The target is a toxin from Bradyrhizobium.

Target sequence: MAEYRLSERTRADLIDIYDFTESRFGKYQAEAYYAGLVRSFGLLADFPLIGQQVDELAAGYRRFRFQSHLIFYTVQPDHVEIRAILHGAQDIRPQLFD

Starting nanobody, numbered sequentially along the chain: QVQLVESGGGLVQAGGSLRLSCAVSGRTSSVIILGWFRQAPGKEREFVAGILVSDDTTYVADSAKGRFTISRDNAKNSVYLQMDSLKPEDTALYYCAALDDDIGTGDNLADLFDYWGQGTQVTVSS

Predicted structure:
């Protein structure tokens, strides 16, 4: 069975995204957006190589877009590790990763 | 809109082979995965095989590994499922499906797929 795991950084990112979305658009939209992110993690677990390789940002990282956000993850032998979730409009640079 | 039309189903004896085809047409630029699902009577749709549009990386369900191969031919806009060493338990209605890059919500893998063909019946006799 395909699995995903969330890094501590990702858990913090999810909290920030939920809080921002709720404050701006309300609870229903925040819950729907959060559910979409979680569904995307499931997709990445089932199809680990679907994301674009972005070794120039961080070695071994892949990137997958969900709406306004980019999900960064690595492929492990028995799961995918979700490493960060960043807004696609920001200037994403290598120092944002570890 | 994406249109998917399956063909190649039929009756085959156990141990035999079949090749399913899926003609893919319409607005395909946003499709990221093409795949095959199957549904036996009284059961839920089950993922069989998928292929990534970006680089043709393939995925095959455990129940079909070593026996089924998915491929596609971009010039013909077609996706194929080569089924070898068929067993009676492979008897099912086989669906071609496409997953769009606008990820939806749902409880299982099949719910993520946005477009479906009408299905082609595969019957494997013992």
């Amino acid at each position: 069975m395909a699995e995903y795991r969330l890094s501590e950084r990702t858990r913090a990112d999810l909290i920030d995204i939920y809080d921002f979305t709720e404050s701006r658009f309300g609870k229903y939209q925040a819950e729907a957006y959060y559910a979409g992110l979680v569904r995307s993690f499931g997709l990445l677990a089932d199809f680990p190589l679907i994301g674009q390789q972005v070794d120039e940002l961080a070695a071994g990282y892949r990137r997958f877009r969900f709406q306004s956000h980019l999900i960064f993850y690595t492929v492990q032998p028995d799961h995918v590790e979700i490493r960060a979730i960043l807004h696609g409009a920001q200037d994403i640079r290598p120092q944002l990763f570890d | 809109q994406v249109q998917l039309v399956e063909s190649g189903g039929g009756l085959v004896q156990a141990g035999g082979s079949l090749r399913l085809s899926c003609a893919v047409s319409g607005r395909t630029s946003s499709v990221i995965i093409l795949g095959w699902f199957r549904q036996a009577p009284g059961k839920e749709r089950e993922f069989v095989a998928g292929i990534l549009v970006s680089d043709d990386t393939t995925y095959v369900a455990d129940s079909a590994k070593g026996r089924f191969t998915i491929s596609r031919d971009n010039a013909k806009n077609s996706v194929y499922l080569q089924m070898d060493s068929l067993k009676p338990e492979d008897t099912a209605l086989y669906y071609c499906a496409a997953l769009d890059d606008d990820i939806g919500t749902g409880d299982n893998l099949a719910d993520l797929f946005d477009y479906w063909g009408q299905g082609t019946q595969v019957t494997v006799s013992s």

All structures and binding outcomes here come from computer models of the complex, not from measurements.

The first mutant changes the binder's tyrosine 59 to methionine, glycine 106 to serine and leucine 109 to tyrosine, and comes out far behind the starting design in the prediction. Originally, Tyr59 in CDR2 rests against the target's Phe47 and Pro48 and hydrogen-bonds to its Leu49 backbone. In CDR3, the Gly106 backbone hydrogen-bonds to target Arg39, while Leu109 meets target Phe47. The mutant cannot be placed reliably, and no single replacement can be blamed.

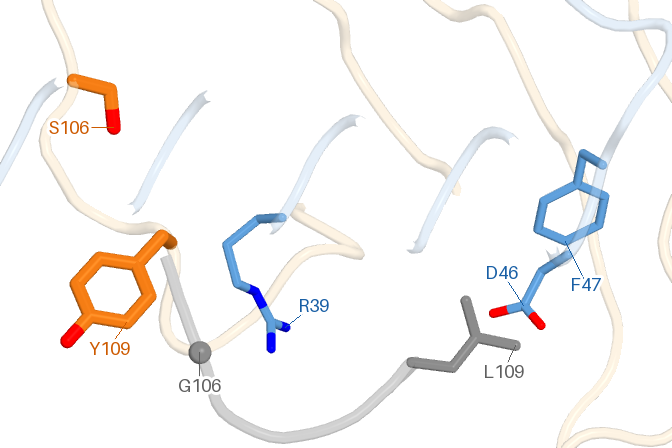
Leucine 109 to tyrosine and glycine 106 to serine, overlaid on the earlier pose near target Arg39, Asp46 and Phe47, with old side chains gray, new ones orange and target residues blue. Dashes in these pictures mark polar contacts in a single prediction; some don't hold up in repeat predictions, and the text doesn't count them.

Changing glycine 104 to aspartate in CDR3 scores far below the starting design. The glycine only grazes target Arg39, and although aspartate could in principle pair with arginine, no dependable binding mode emerges. The loop may need glycine's flexibility here.

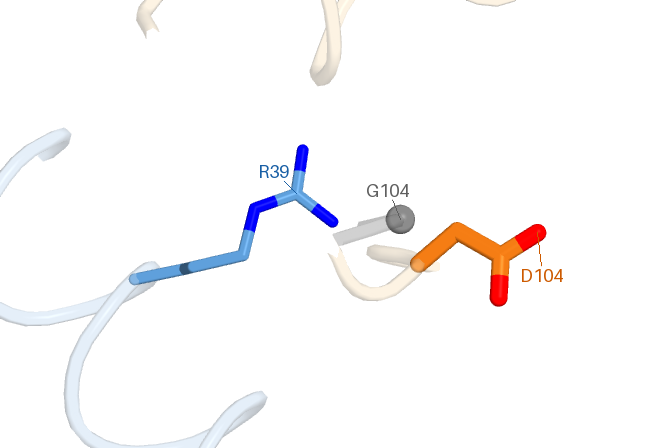
Glycine 104 to aspartate, with target Arg39.

The next mutant takes isoleucine 33 to methionine, aspartate 101 to glutamate and threonine 105 to aspartate. The predicted effect is strongly positive, and it becomes the incumbent. In CDR1, Met33 keeps isoleucine's contact with target Phe47 but gives up Ile50. In CDR3, the longer Glu101 turns a faint contact with target Arg65 into a salt bridge, and Asp105 settles against Arg39, previously only brushed, in another salt bridge. Binder Leu99 gains contact with target Leu43, while Gly106 loses its hydrogen bond. Charge pairing plausibly helps, though this comparison cannot divide the credit.

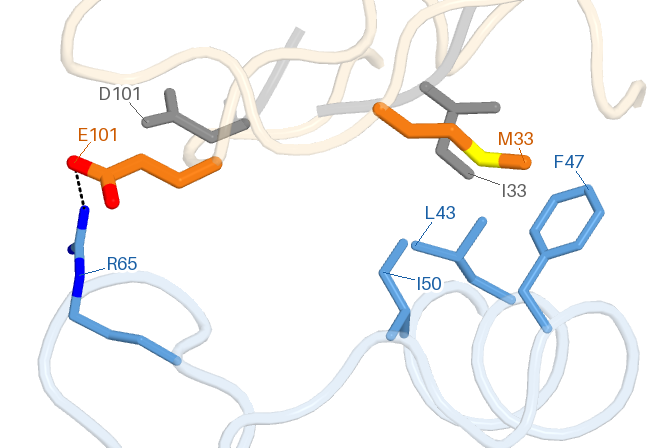
Isoleucine 33 to methionine and aspartate 101 to glutamate, with target Leu43, Phe47, Ile50 and Arg65.

Replacing threonine 57 with tyrosine, leucine 99 with phenylalanine and glutamate 101 with proline puts the mutant far behind the incumbent in the prediction. The old residues meet the target's Leu49, Leu43 and Arg65, respectively, whereas the mutant's placement is uncertain. Proline cannot form the salt bridge and the aromatic rings may crowd their neighbours, but these effects are not separated.

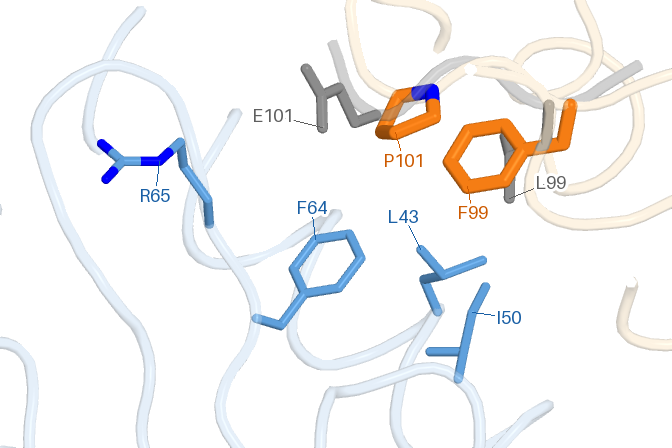
Leucine 99 to phenylalanine and glutamate 101 to proline, with target Leu43, Ile50, Phe64 and Arg65.

A mutant with leucine 52 to valine, leucine 99 to valine and leucine 109 to glycine scores far below the incumbent. Val52 in CDR2 keeps target Ile50 but lets go of Leu49, Val99 still reaches Leu43, and Gly109 leaves Phe47 and merely skims Arg39. The binder shifts, bringing its Phe113 onto target Phe47 and separating Asp105 from Arg39. Together, the smaller side chains probably fill the hydrophobic interface less well.

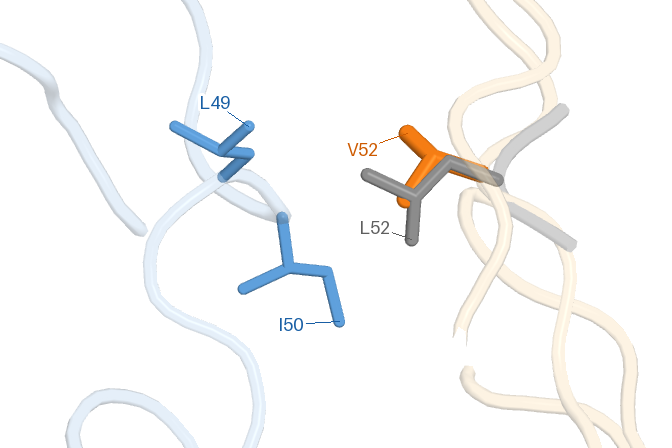
Leucine 52 to valine, with target Leu49 and Ile50.

For leucine 109 to tryptophan alone, the predicted effect is strongly negative. The contact with target Phe47 gives way to a glancing one with Arg39, and binder Asp105 no longer lies snugly against that arginine. The large ring apparently does not fit where leucine sits.

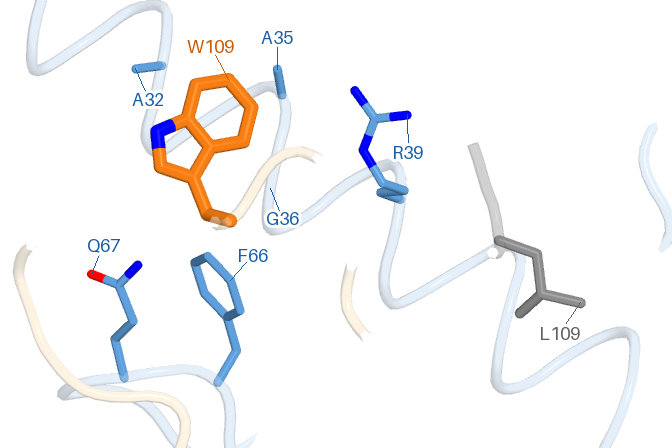
Leucine 109 to tryptophan, with the old binder overlaid on the new pose near target Ala32, Ala35, Gly36, Arg39, Phe66 and Gln67.

With glycine 106 changed to glutamate, the mutant comes out far behind in the prediction. Glycine lightly touches target Arg39, but glutamate finds no lasting partner, and neighbouring Asp105 loses both its packing and its salt bridge with Arg39. A side chain here may distort the loop.

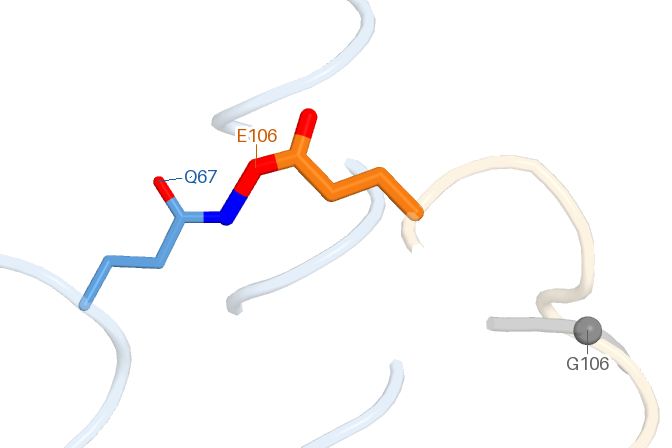
Glycine 106 to glutamate, with the old binder overlaid on the new pose near target Gln67.

Changing aspartate 114 to asparagine in CDR3 scores above the incumbent, and the replacement is carried forward. Neither residue holds a contact with the target, so contacts do not explain the gain. Removing a negative charge from this acidic loop might ease internal repulsion.

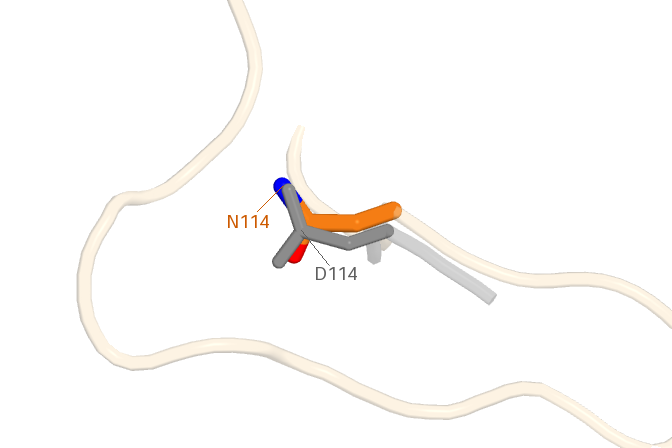
Aspartate 114 to asparagine, with no target residue close enough to draw.

Aspartate 102 to asparagine comes out about level in the prediction and is not kept. This CDR3 position has no persistent target contact in either form. Neutralizing an aspartate is evidently not enough in itself.

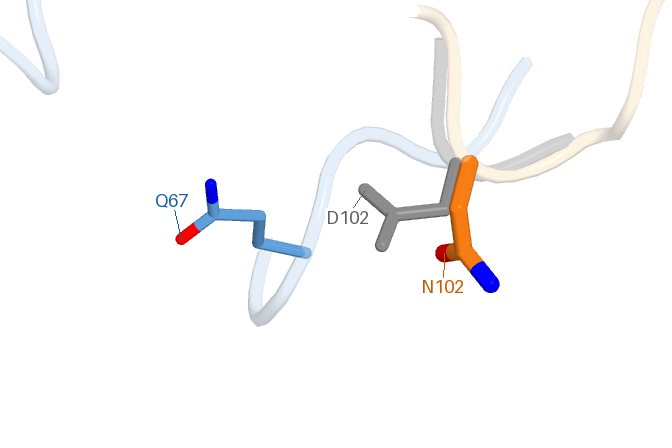
Aspartate 102 to asparagine, with target Gln67.

Replacing asparagine 108 with arginine, also in CDR3, scores about the same as the incumbent, which stays. Neither side chain engages the target, which may be why the added length and charge matter little.

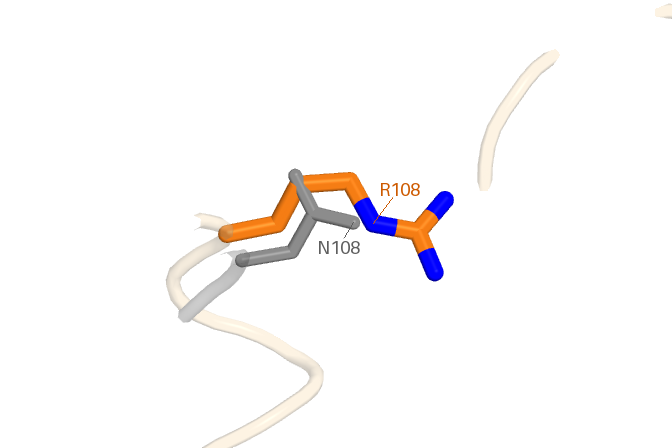
Asparagine 108 to arginine, with no target residue close enough to draw.

The predicted effect of combining serine 29 to phenylalanine, aspartate 56 to glycine and isoleucine 103 to leucine is negative. Positions 29 in CDR1 and 56 in CDR2 make no stable target contact before or after. In CDR3, Ile103 lies against the target's Arg39 and Ser40, while Leu103 keeps Ser40 and trades Arg39 for Leu43. That trade may be costly, but the other replacements could also affect loop shape.

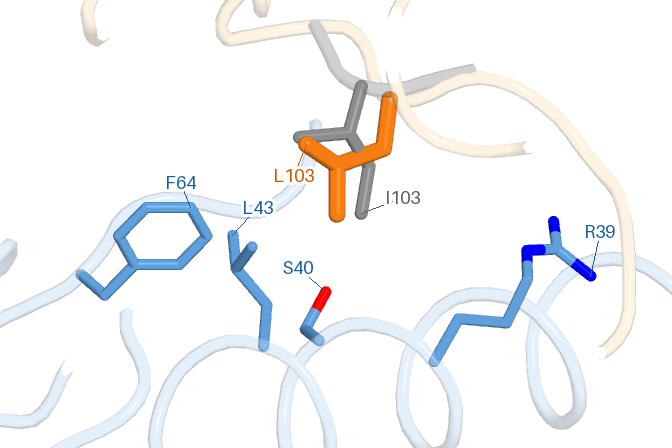
Isoleucine 103 to leucine, with target Arg39, Ser40, Leu43 and Phe64.

Leucine 52 to isoleucine finishes roughly even in the prediction, so leucine remains. Both cover the target's Leu49 and Ile50, suggesting that this hydrophobic spot accepts either branching pattern at this size.

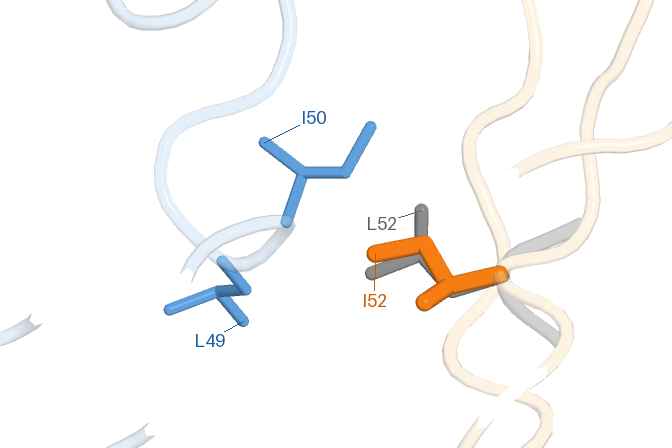
Leucine 52 to isoleucine, with target Leu49 and Ile50.

Returning methionine 33 to isoleucine scores below the incumbent. Isoleucine keeps target Phe47 and regains Ile50, and the binder's Gly104 backbone picks up a hydrogen bond to Arg39, so lost contacts do not explain the decline. This reversal isolates a benefit of methionine, whose flexible, unbranched chain may fit better against the aromatic ring.

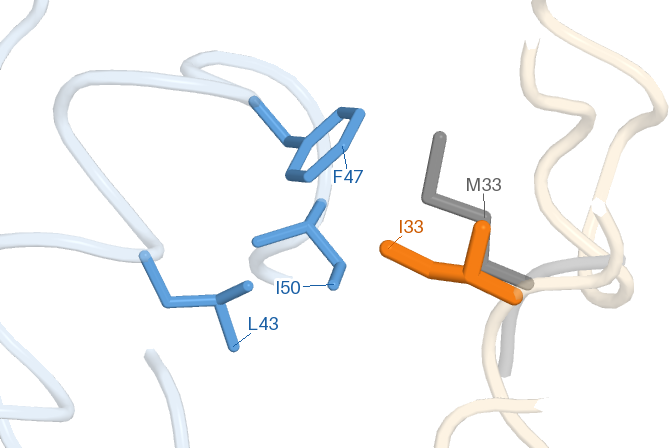
Methionine 33 to isoleucine, with target Leu43, Phe47 and Ile50.

Changing glycine 106 to lysine has a strongly negative predicted effect. Lys106 gains a backbone hydrogen bond to target Arg39, but the binder's Ile32, Ile103 and Asp105 lose their packing with Phe64, Ser40 and Arg39, respectively. Since glutamate also fares poorly, the likelier problem is having a side chain here, whatever its charge.

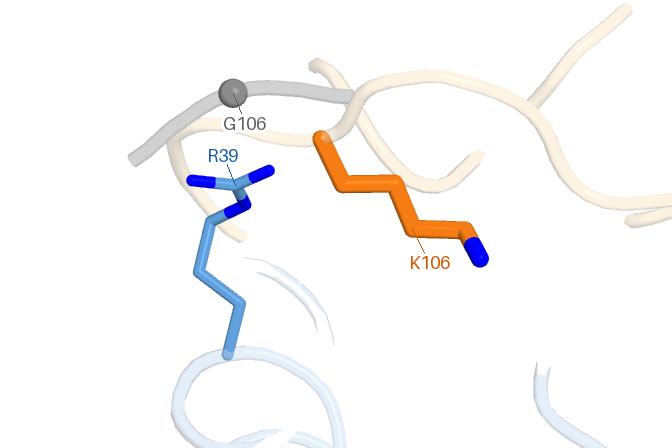
Glycine 106 to lysine, with the old binder overlaid on the new pose near target Arg39.

Glycine 104 to aspartate, now made in the current incumbent, comes out far behind in the prediction. Both residues make only marginal contact with target Arg39, and no salt bridge appears. The contacts do not account for the drop, but the same result in both backgrounds suggests the loop needs glycine.

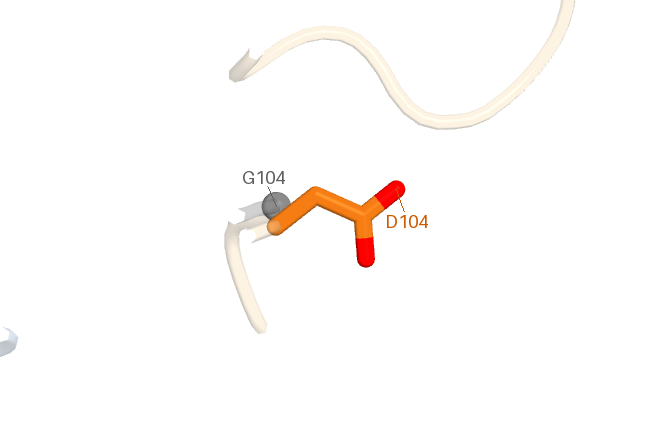
Glycine 104 to aspartate, with no target residue close enough to draw.

Replacing leucine 112 with proline in CDR3 scores far below the incumbent. Leucine spans the target's Arg39 and Leu43, whereas proline keeps only Leu43. The binder moves, so that Glu101 hydrogen-bonds through its backbone to target Arg65, Asp102 forms a salt bridge there, and Leu109 meets target Ala32. Meanwhile, its Ile32, Ile103 and Asp105 lose their packing with Phe64, Ser40 and Arg39. Proline's short, rigid ring probably reshapes the loop at a cost the new contacts cannot repay.

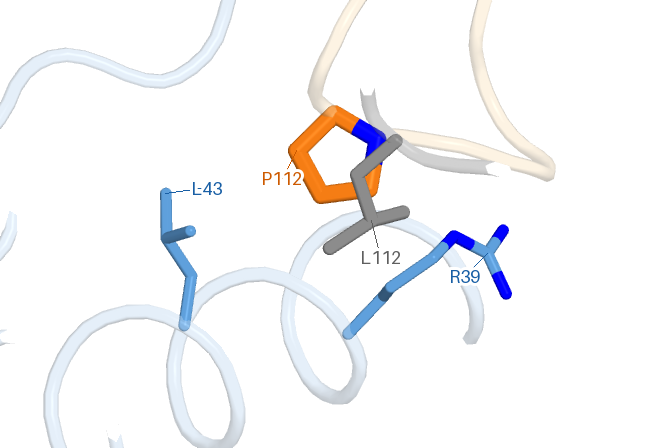
Leucine 112 to proline, with target Arg39 and Leu43.

The best design carries isoleucine 33 to methionine, aspartate 101 to glutamate, threonine 105 to aspartate and aspartate 114 to asparagine. It comes out far ahead of the starting nanobody in the prediction, with a confidently modelled interface.

Final sequence: QVQLVESGGGLVQAGGSLRLSCAVSGRTSSVIMLGWFRQAPGKEREFVAGILVSDDTTYVADSAKGRFTISRDNAKNSVYLQMDSLKPEDTALYYCAALDEDIGDGDNLADLFNYWGQGTQVTVSS

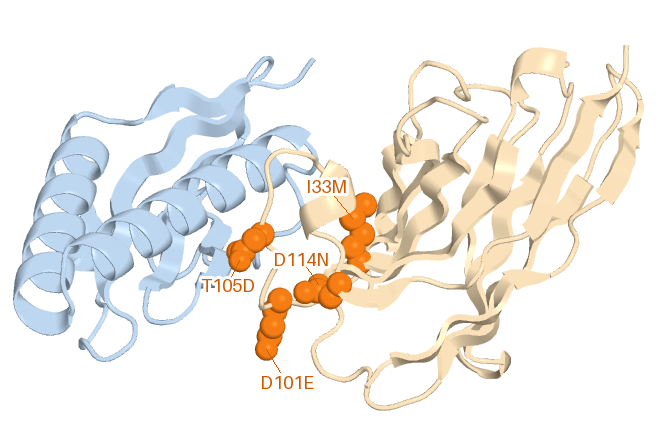
The final complex, with the target pale blue, the binder pale orange and side chains that differ from the start as orange spheres.

The predictions favor a binder that covers the target's hydrophobic loop from Phe47 to Ile50. Target Phe47 takes the binder's Met33, framework Phe47, Tyr59 and Leu109. Tyr59 also meets Pro48 and hydrogen-bonds to the Leu49 backbone, leucine or isoleucine at 52 covers Leu49 and Ile50, and Ile32 spans Ile50 and Phe64.

Along the target's helix, the models favor aliphatic side chains, with binder Leu99 and Leu112 against Leu43, Leu112 also against Arg39, and Ile103 against Arg39 and Ser40. Acidic Asp105 supplies the charge partner for Arg39. Glu101 can pair with target Arg65, although that bridge is not among the final model's main contacts. Away from the interface, asparagine is preferred to aspartate at 114.

The predictions argue against giving up glycine at 104 or 106, placing tryptophan at 109 or proline at 112, and shrinking the interface leucines together. New polar contacts are not expected to help when they come at the expense of this packing.